Interviewer: The target is the cell fate regulator YmcA from Bacilli: MEKFEPEVTAALNELTNALAENEIVKDYRKIALKVANNSRLQELEEKIKAAQQEAVQFAHYGKPEAEKAALAAANEYTREYENHPLVLAYREKLTLANDLLHFITENISQEVNQTVENLADQAKED

The starting design is a 64-residue minibinder: SSPSENKFVKAMKKARDKFVKWAKRLLPKAIESGSEEAFKEAFKEVMKNHKGMLRVIKKAVEGH

Folding the sequences together gives this model.
């Protein structure tokens, strides 16, 4: 659990509450949940993993044609997953959420770093 | 941007400003001690709390 000075904690809570009401954040959270709970996408994830594991085993036991077939199956399942409408929407919303996150963190970090550097410089002058 | 839309921008700047105010209280106290080790420890604490603040913001965006 993060422990901050009380005034910082209060202001941070205001920010996180405002973020929870932000449309970009709400849209991202909603689609992320839909992707996570979609049964076909869950099935595809398992099929991709299983096919990749088979390919690793076939490669280990020197069976290159079986390895090639397993990889082809994994690629076909991956294509279906990546073209799924929910996954396409998820990627779009993820991009927007990441842009918002970068905007916030850069704004805060730039000021904090400048302040710390200024204070460090003042200490050396003394 | 619209005035109503800037609510999160105001909250973001407020969190930034309160953190900066805290750092401005903490670091000068370490400088007044005259101890290089006290300053290094205060600097580490400020940067640790900064990273913690960014982690909380990231979790709030991601929904965790």

Designer: Every structure here, like every gain, loss or unchanged result, is a computed estimate rather than a measurement.

Interviewer: How does the first trial, M47K with G63N, fare?

Designer: Binder M47, in helix 2, grazes target N113, and loop residue G63 grazes target R29. No real change is predicted, so the start remains the current lead. K47 hydrogen-bonds to N113 and N63 rests against R29, but binder H50 loses target I108, perhaps offsetting those additions.

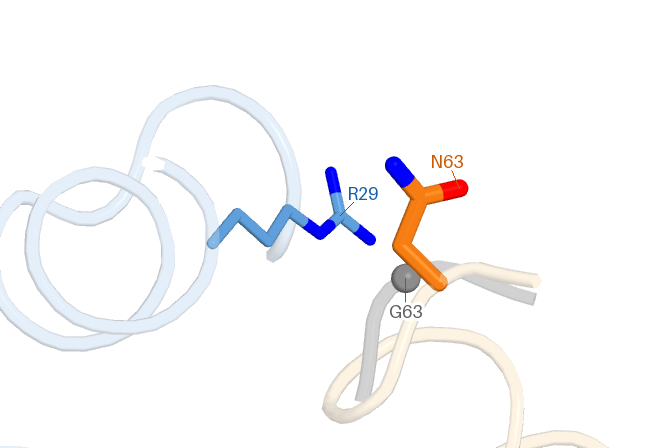
G63N beside target R29, with the old side chain gray, the new one orange and the target blue. Each close-up shows one of several predicted models, with close polar atoms joined by dashes; the text follows the consensus of the predictions, so the two can differ.

Interviewer: What about V20M and K21N, in helix 1?

Designer: V20 sits against target E111, V112 and T115, while K21 just reaches target E7. The pair is computed to be unfavorable. No reliable placement emerges, leaving the cause open.

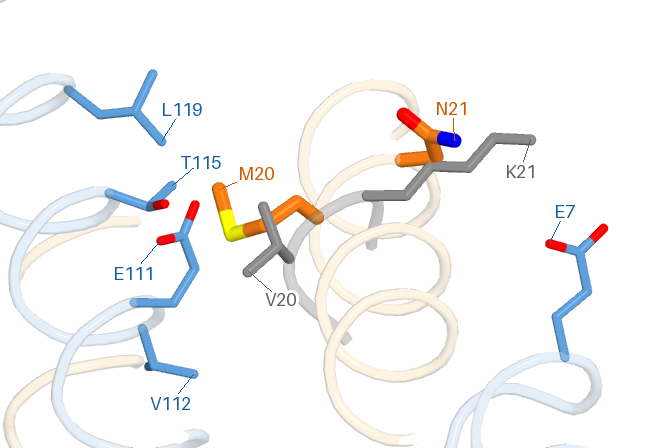
V20M and K21N overlaid on the earlier pose, near target E7, E111, V112 and T115.

Interviewer: And M53S with G63Q?

Designer: M53, in helix 2, meets target F4 and L12, and G63 lies by target R29. The predicted loss is large, with no dependable pose. Small, polar serine may leave that hydrophobic patch uncovered, though the loop substitution could also matter.

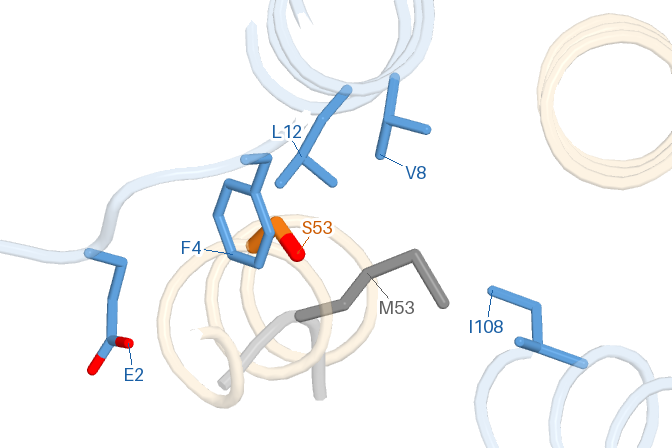
M53S overlaid on the earlier pose, near target F4 and L12.

Interviewer: What do N49E and R55M do in helix 2?

Designer: N49 contacts target F4, and R55 forms a salt bridge with target E2. This is a predicted loss. The geometry is uncertain, but removing a positive charge and adding a negative one may suit the target's acidic N-terminal stretch poorly.

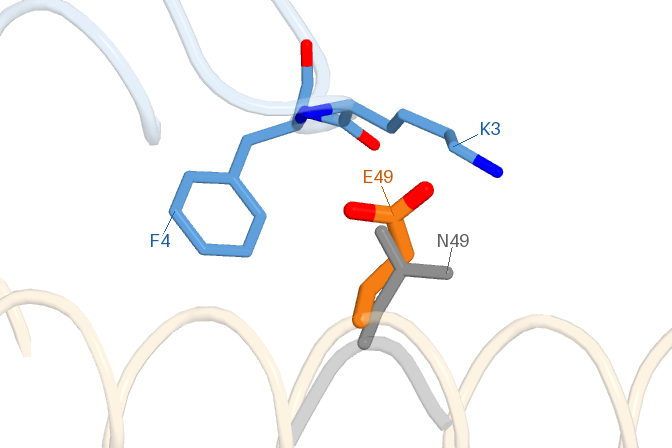
N49E beside target K3 and F4.

Interviewer: How about W22R with I57L?

Designer: W22, in helix 1, lies against target E5, and I57, in helix 2, against target L12, L15 and I104. The result is computed to be unfavorable, with no trustworthy contacts to explain it. Leucine is equally hydrophobic, so any cost at 57 probably concerns shape.

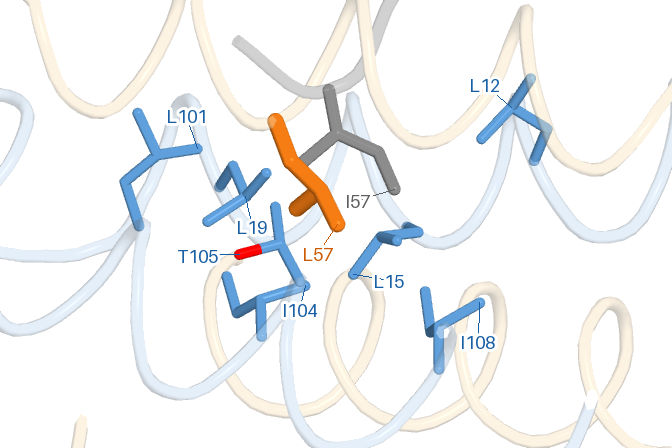
I57L overlaid on the earlier pose, among target L12, L15 and I104.

Interviewer: And A11V with G63Q?

Designer: A11, in helix 1, touches target L15, while G63 skims target R29. A large loss is predicted, and the binder has no settled position. Valine may crowd a close approach, but both trials containing G63Q fare badly, so blame stays unassigned.

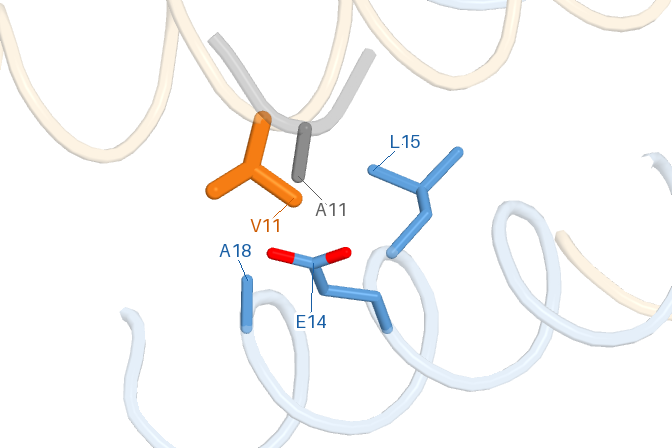
A11V near target E14, L15 and A18.

Interviewer: What happens with V20M and E62L?

Designer: V20 contacts target E111, V112 and T115, and E62, ending helix 2, hardly reaches target Y28 and R29. This brings a large predicted gain and becomes the current lead. M20 keeps the same neighbors, while L62 settles against target Y28 and L101. Binder V61 also reaches L101, and binder K59 gains a backbone hydrogen bond to R29. Replacing a carboxylate beside hydrophobic residues plausibly helps, though neither substitution is tested alone.

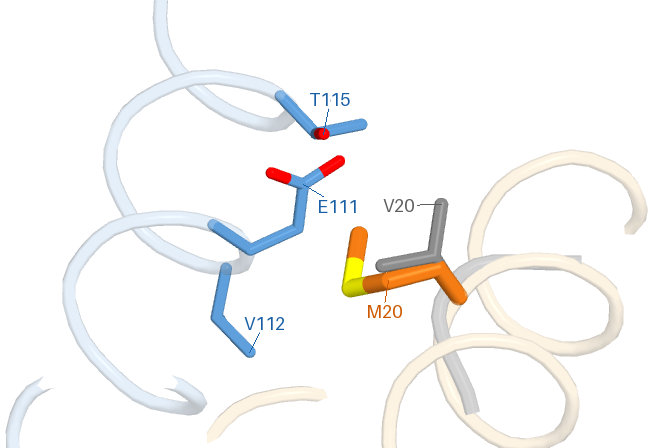
V20M against target E111, V112 and T115.

Interviewer: From that design, what about F8D and F19Y in helix 1?

Designer: F8 covers target L15, L19, L100, F103 and I104, and F19 meets target V8 and V112. Together the substitutions are computed to be unfavorable. Y19 keeps its partners, but D8 trades the hydrophobic cluster for a hydrogen bond to target N22, and binder M12 loses F103. The polar contact probably cannot repay the lost burial.

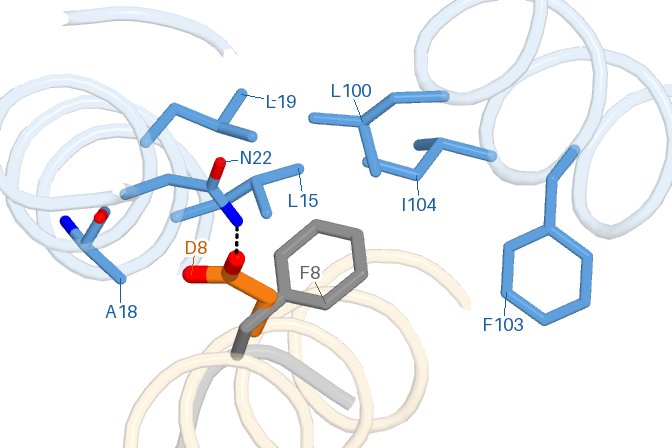
F8D near target L19, N22, F103 and I104.

Interviewer: And M53L with L62K?

Designer: M53 rests on target F4 and L12, and L62 on target Y28 and L101. The predicted loss is large, and the arrangement is unresolved. Lysine may bring unwelcome charge to that patch, and leucine may lack methionine's reach.

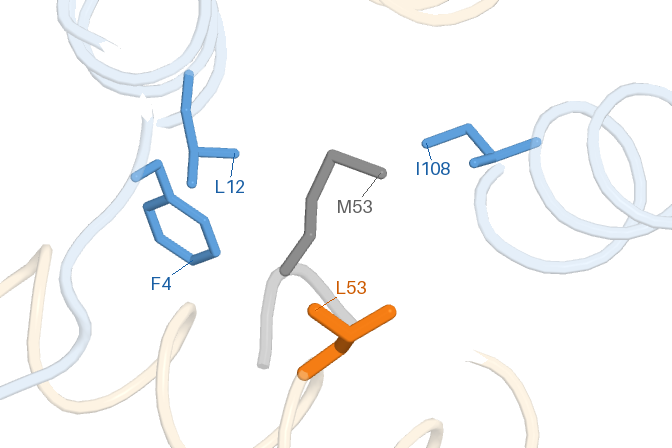
M53L overlaid on the earlier pose, near target F4, L12 and I108.

Interviewer: How do R16K and V56P fare?

Designer: R16, in helix 1, hydrogen-bonds to target N107 and touches I108 and E111. V56 contacts target E2, F4 and L12. The pair is computed to be strongly unfavorable, without a credible pose. Proline likely disrupts helix 2, and lysine may not reproduce arginine's hydrogen bonding.

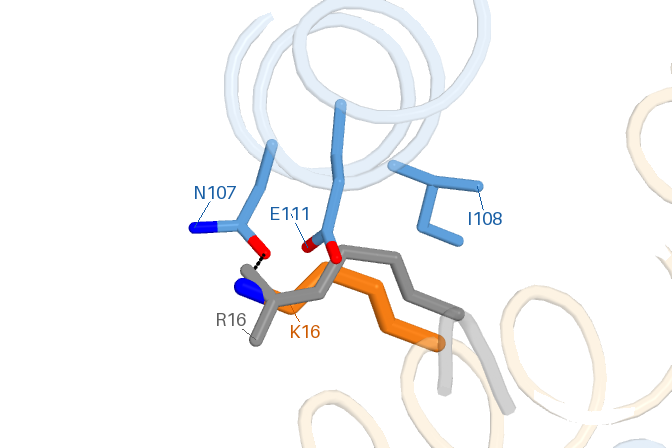
R16K beside target N107, I108 and E111.

Interviewer: What of K18N with L54W?

Designer: K18, in helix 1, lies along target E7, V8 and A11, while L54, in helix 2, meets target T105. A large predicted loss follows. Without a firm structure, I can only suggest that tryptophan is too bulky or asparagine too short.

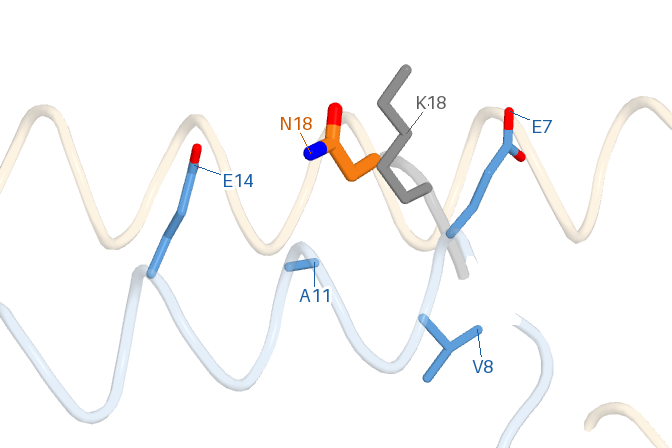
K18N near target E7, V8 and A11.

Interviewer: And M12L with L62A?

Designer: M12, in helix 1, contacts target F103, I104 and N107, and L62 contacts target Y28 and L101. This is computed to be highly unfavorable, with placement uncertain. Both side chains shorten, which could loosen the packing of both helices.

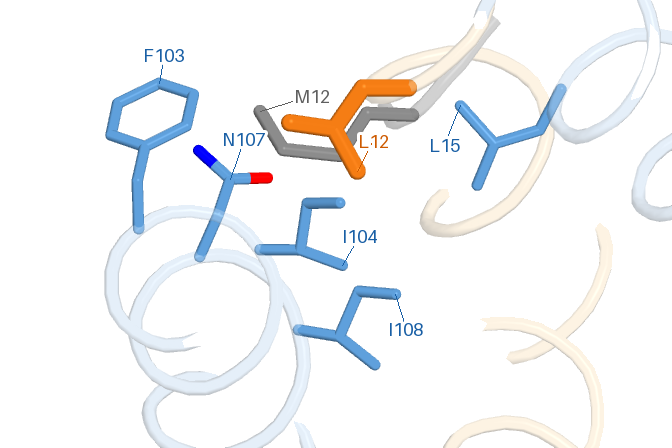
M12L beside target F103, I104 and N107.

Interviewer: What if M12A accompanies V61F?

Designer: M12 has those same partners, and V61, in helix 2, nestles among target L19, A97 and L101. The prediction is a large loss, with no clear docking. Alanine could leave a gap, while phenylalanine could overfill its site.

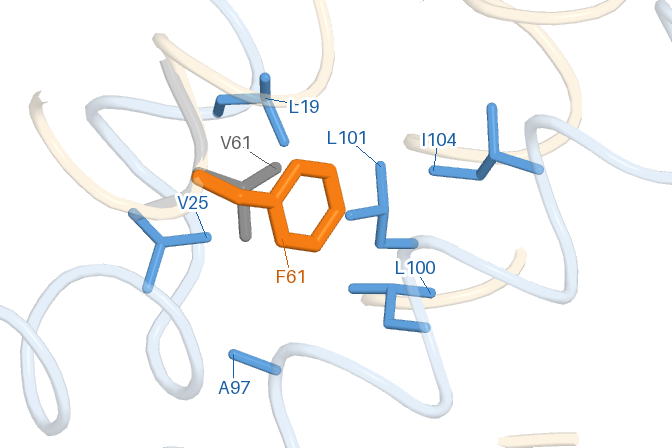
V61F among target L19, V25, A97 and L101.

Interviewer: How about A11S and A60D?

Designer: A11 touches target E14 and L15. A60, in helix 2, touches target T16 and hydrogen-bonds through its backbone to target R29. These give a large predicted loss and no reliable complex. Polar groups may be costly where the helices approach closely.

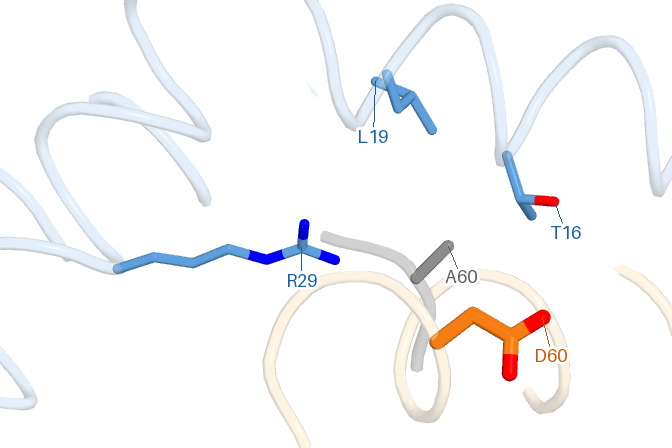
A60D near target T16, L19 and R29.

Interviewer: And V56M with L62G?

Designer: V56 meets target E2, F4 and L12, and L62 meets target Y28 and L101. The combination is computed to be very unfavorable, and its contacts cannot be trusted. Glycine removes a side chain and may fray the helix, while methionine might crowd position 56.

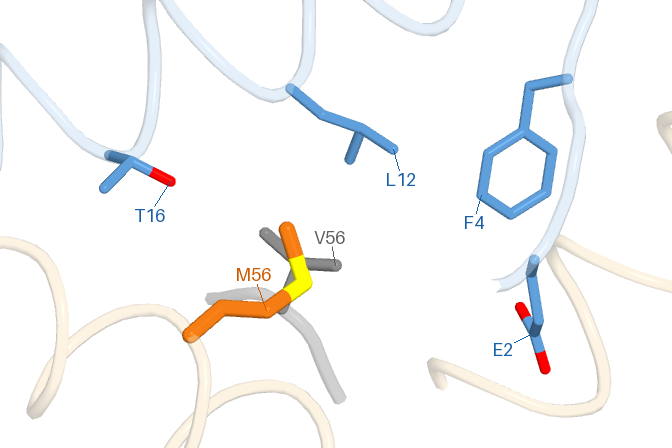
V56M beside target E2, F4 and L12.

Interviewer: What comes of L27Q with L62Y?

Designer: L27, in helix 1, touches target L119, while L62 sits on target Y28 and L101. The predicted effect is neutral, so the current lead stays. Q27 retains L119, and Y62 keeps both partners while hydrogen-bonding to target N98. Possibly offsetting that bond, binder P28 loses L119, binder V61 loses L101, and binder D17 nears the like-charged target E111.

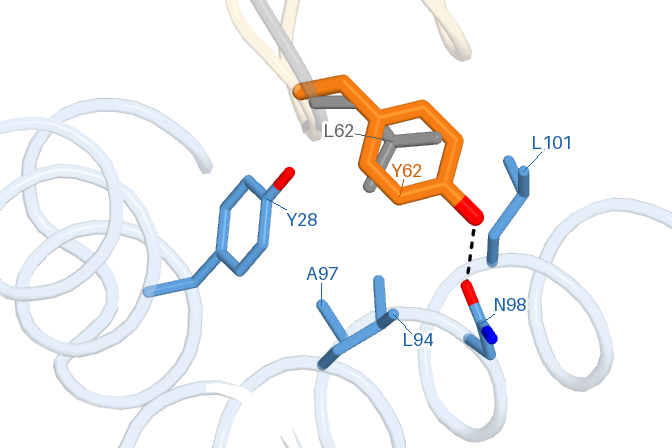
L62Y near target Y28, N98 and L101.

Interviewer: And F8V with L62M?

Designer: F8 spans target L15, L19, L100, F103 and I104, and L62 contacts target Y28 and L101. The pair is computed to be favorable, and both carry forward. Binder V8 touches target A18, L19, N22 and I104, while M62 keeps leucine's partners and adds target L94, A97 and N98. Binder V9 picks up target F103, and binder A60 picks up target L19. Flexible methionine may fit its patch more fully while valine preserves hydrophobic contact, but their contributions cannot be separated.

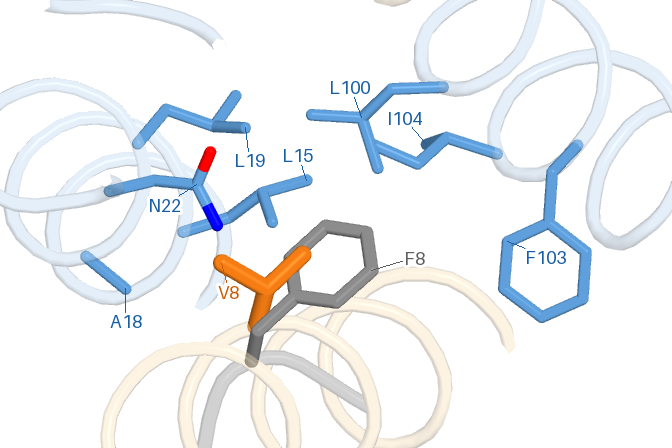
F8V among target A18, L19, N22, F103 and I104.

Interviewer: What about M20V and P28R, in helix 1?

Designer: M20 lies against target E111, V112 and T115, and P28 against target L119. A predicted gain makes this the current lead. V20 keeps the same partners, R28 only brushes L119, and binder R16 adds packing against target N107. Those contacts explain little, though removing a proline may steady the helix.

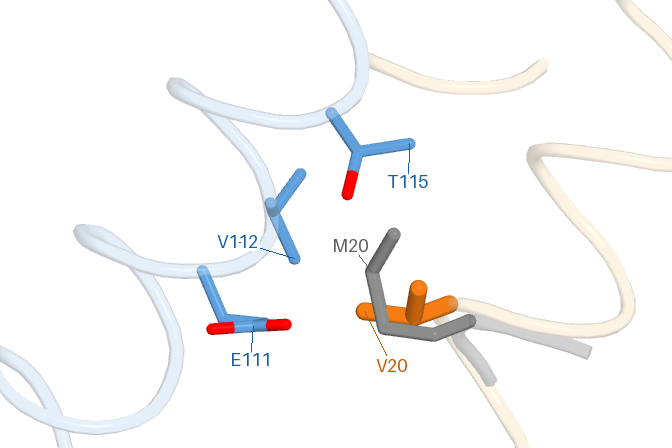
M20V against target E111, V112 and T115.

Interviewer: And K18E with V61I?

Designer: K18 contacts target E7, V8 and A11, forming a salt bridge with E7. V61 meets target L19, V25, A97 and L101. The prediction is essentially unchanged, so neither is kept. E18 retains the packing without the bridge, I61 adds target L100, and binder M53 reaches target I108. Extra packing may balance the lost charge pair.

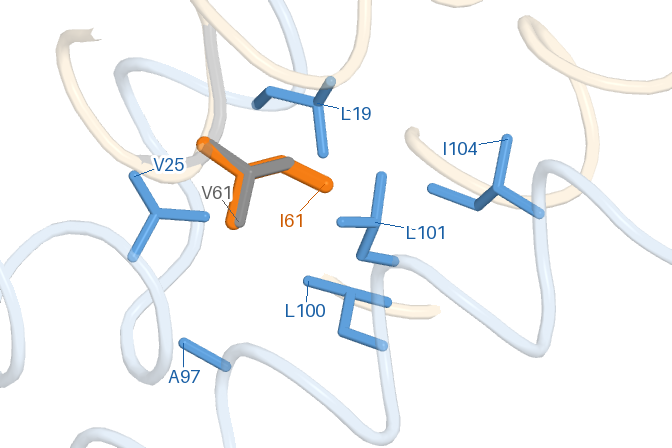
V61I among target L19, V25, A97, L100 and L101.

Interviewer: Which design ranks best overall?

Designer: The one carrying F8V, P28R and E62M, with valine again at 20, a large predicted gain over the start: SSPSENKVVKAMKKARDKFVKWAKRLLRKAIESGSEEAFKEAFKEVMKNHKGMLRVIKKAVMGH

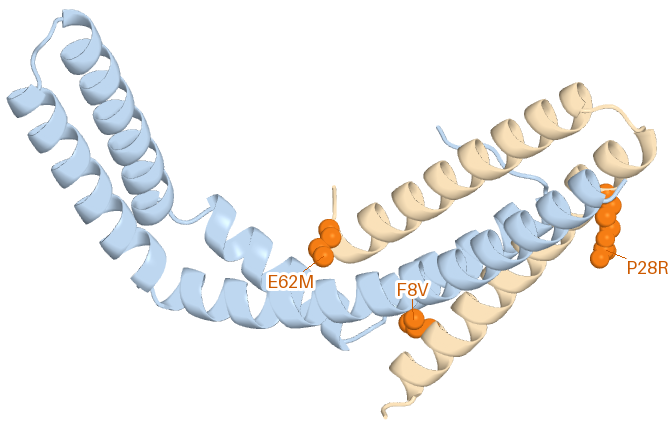
The final complex, with the target pale blue, the binder pale orange and side chains differing from the start as orange spheres.

Interviewer: What does this target want from a binder?

Designer: The predictions favor two intact helices presenting a long, closely fitted hydrophobic face, although paired substitutions make each position's preference an inference. At binder position 62, they favor a sizable uncharged side chain against target Y28 and L101: methionine, leucine or tyrosine. Position 8 appears to suit a hydrophobic residue near target L19 and I104, and position 61 accepts valine or isoleucine.

The best design also keeps binder M12 against target F103 and I104, binder M53, V56 and I57 around target L12, binder F19 and V20 on target V112, and small alanines at 11 and 60. Its modelled polar contacts include binder R16 with target N107, binder H50 with target S109, and binder R55 with target E2.

The predictions discourage proline within the helices, charged or small polar residues on the hydrophobic patches, very small residues at 62, and bulky aromatics at 54 or 61. An added hydrogen bond brings no predicted gain in the trials where packing is also lost.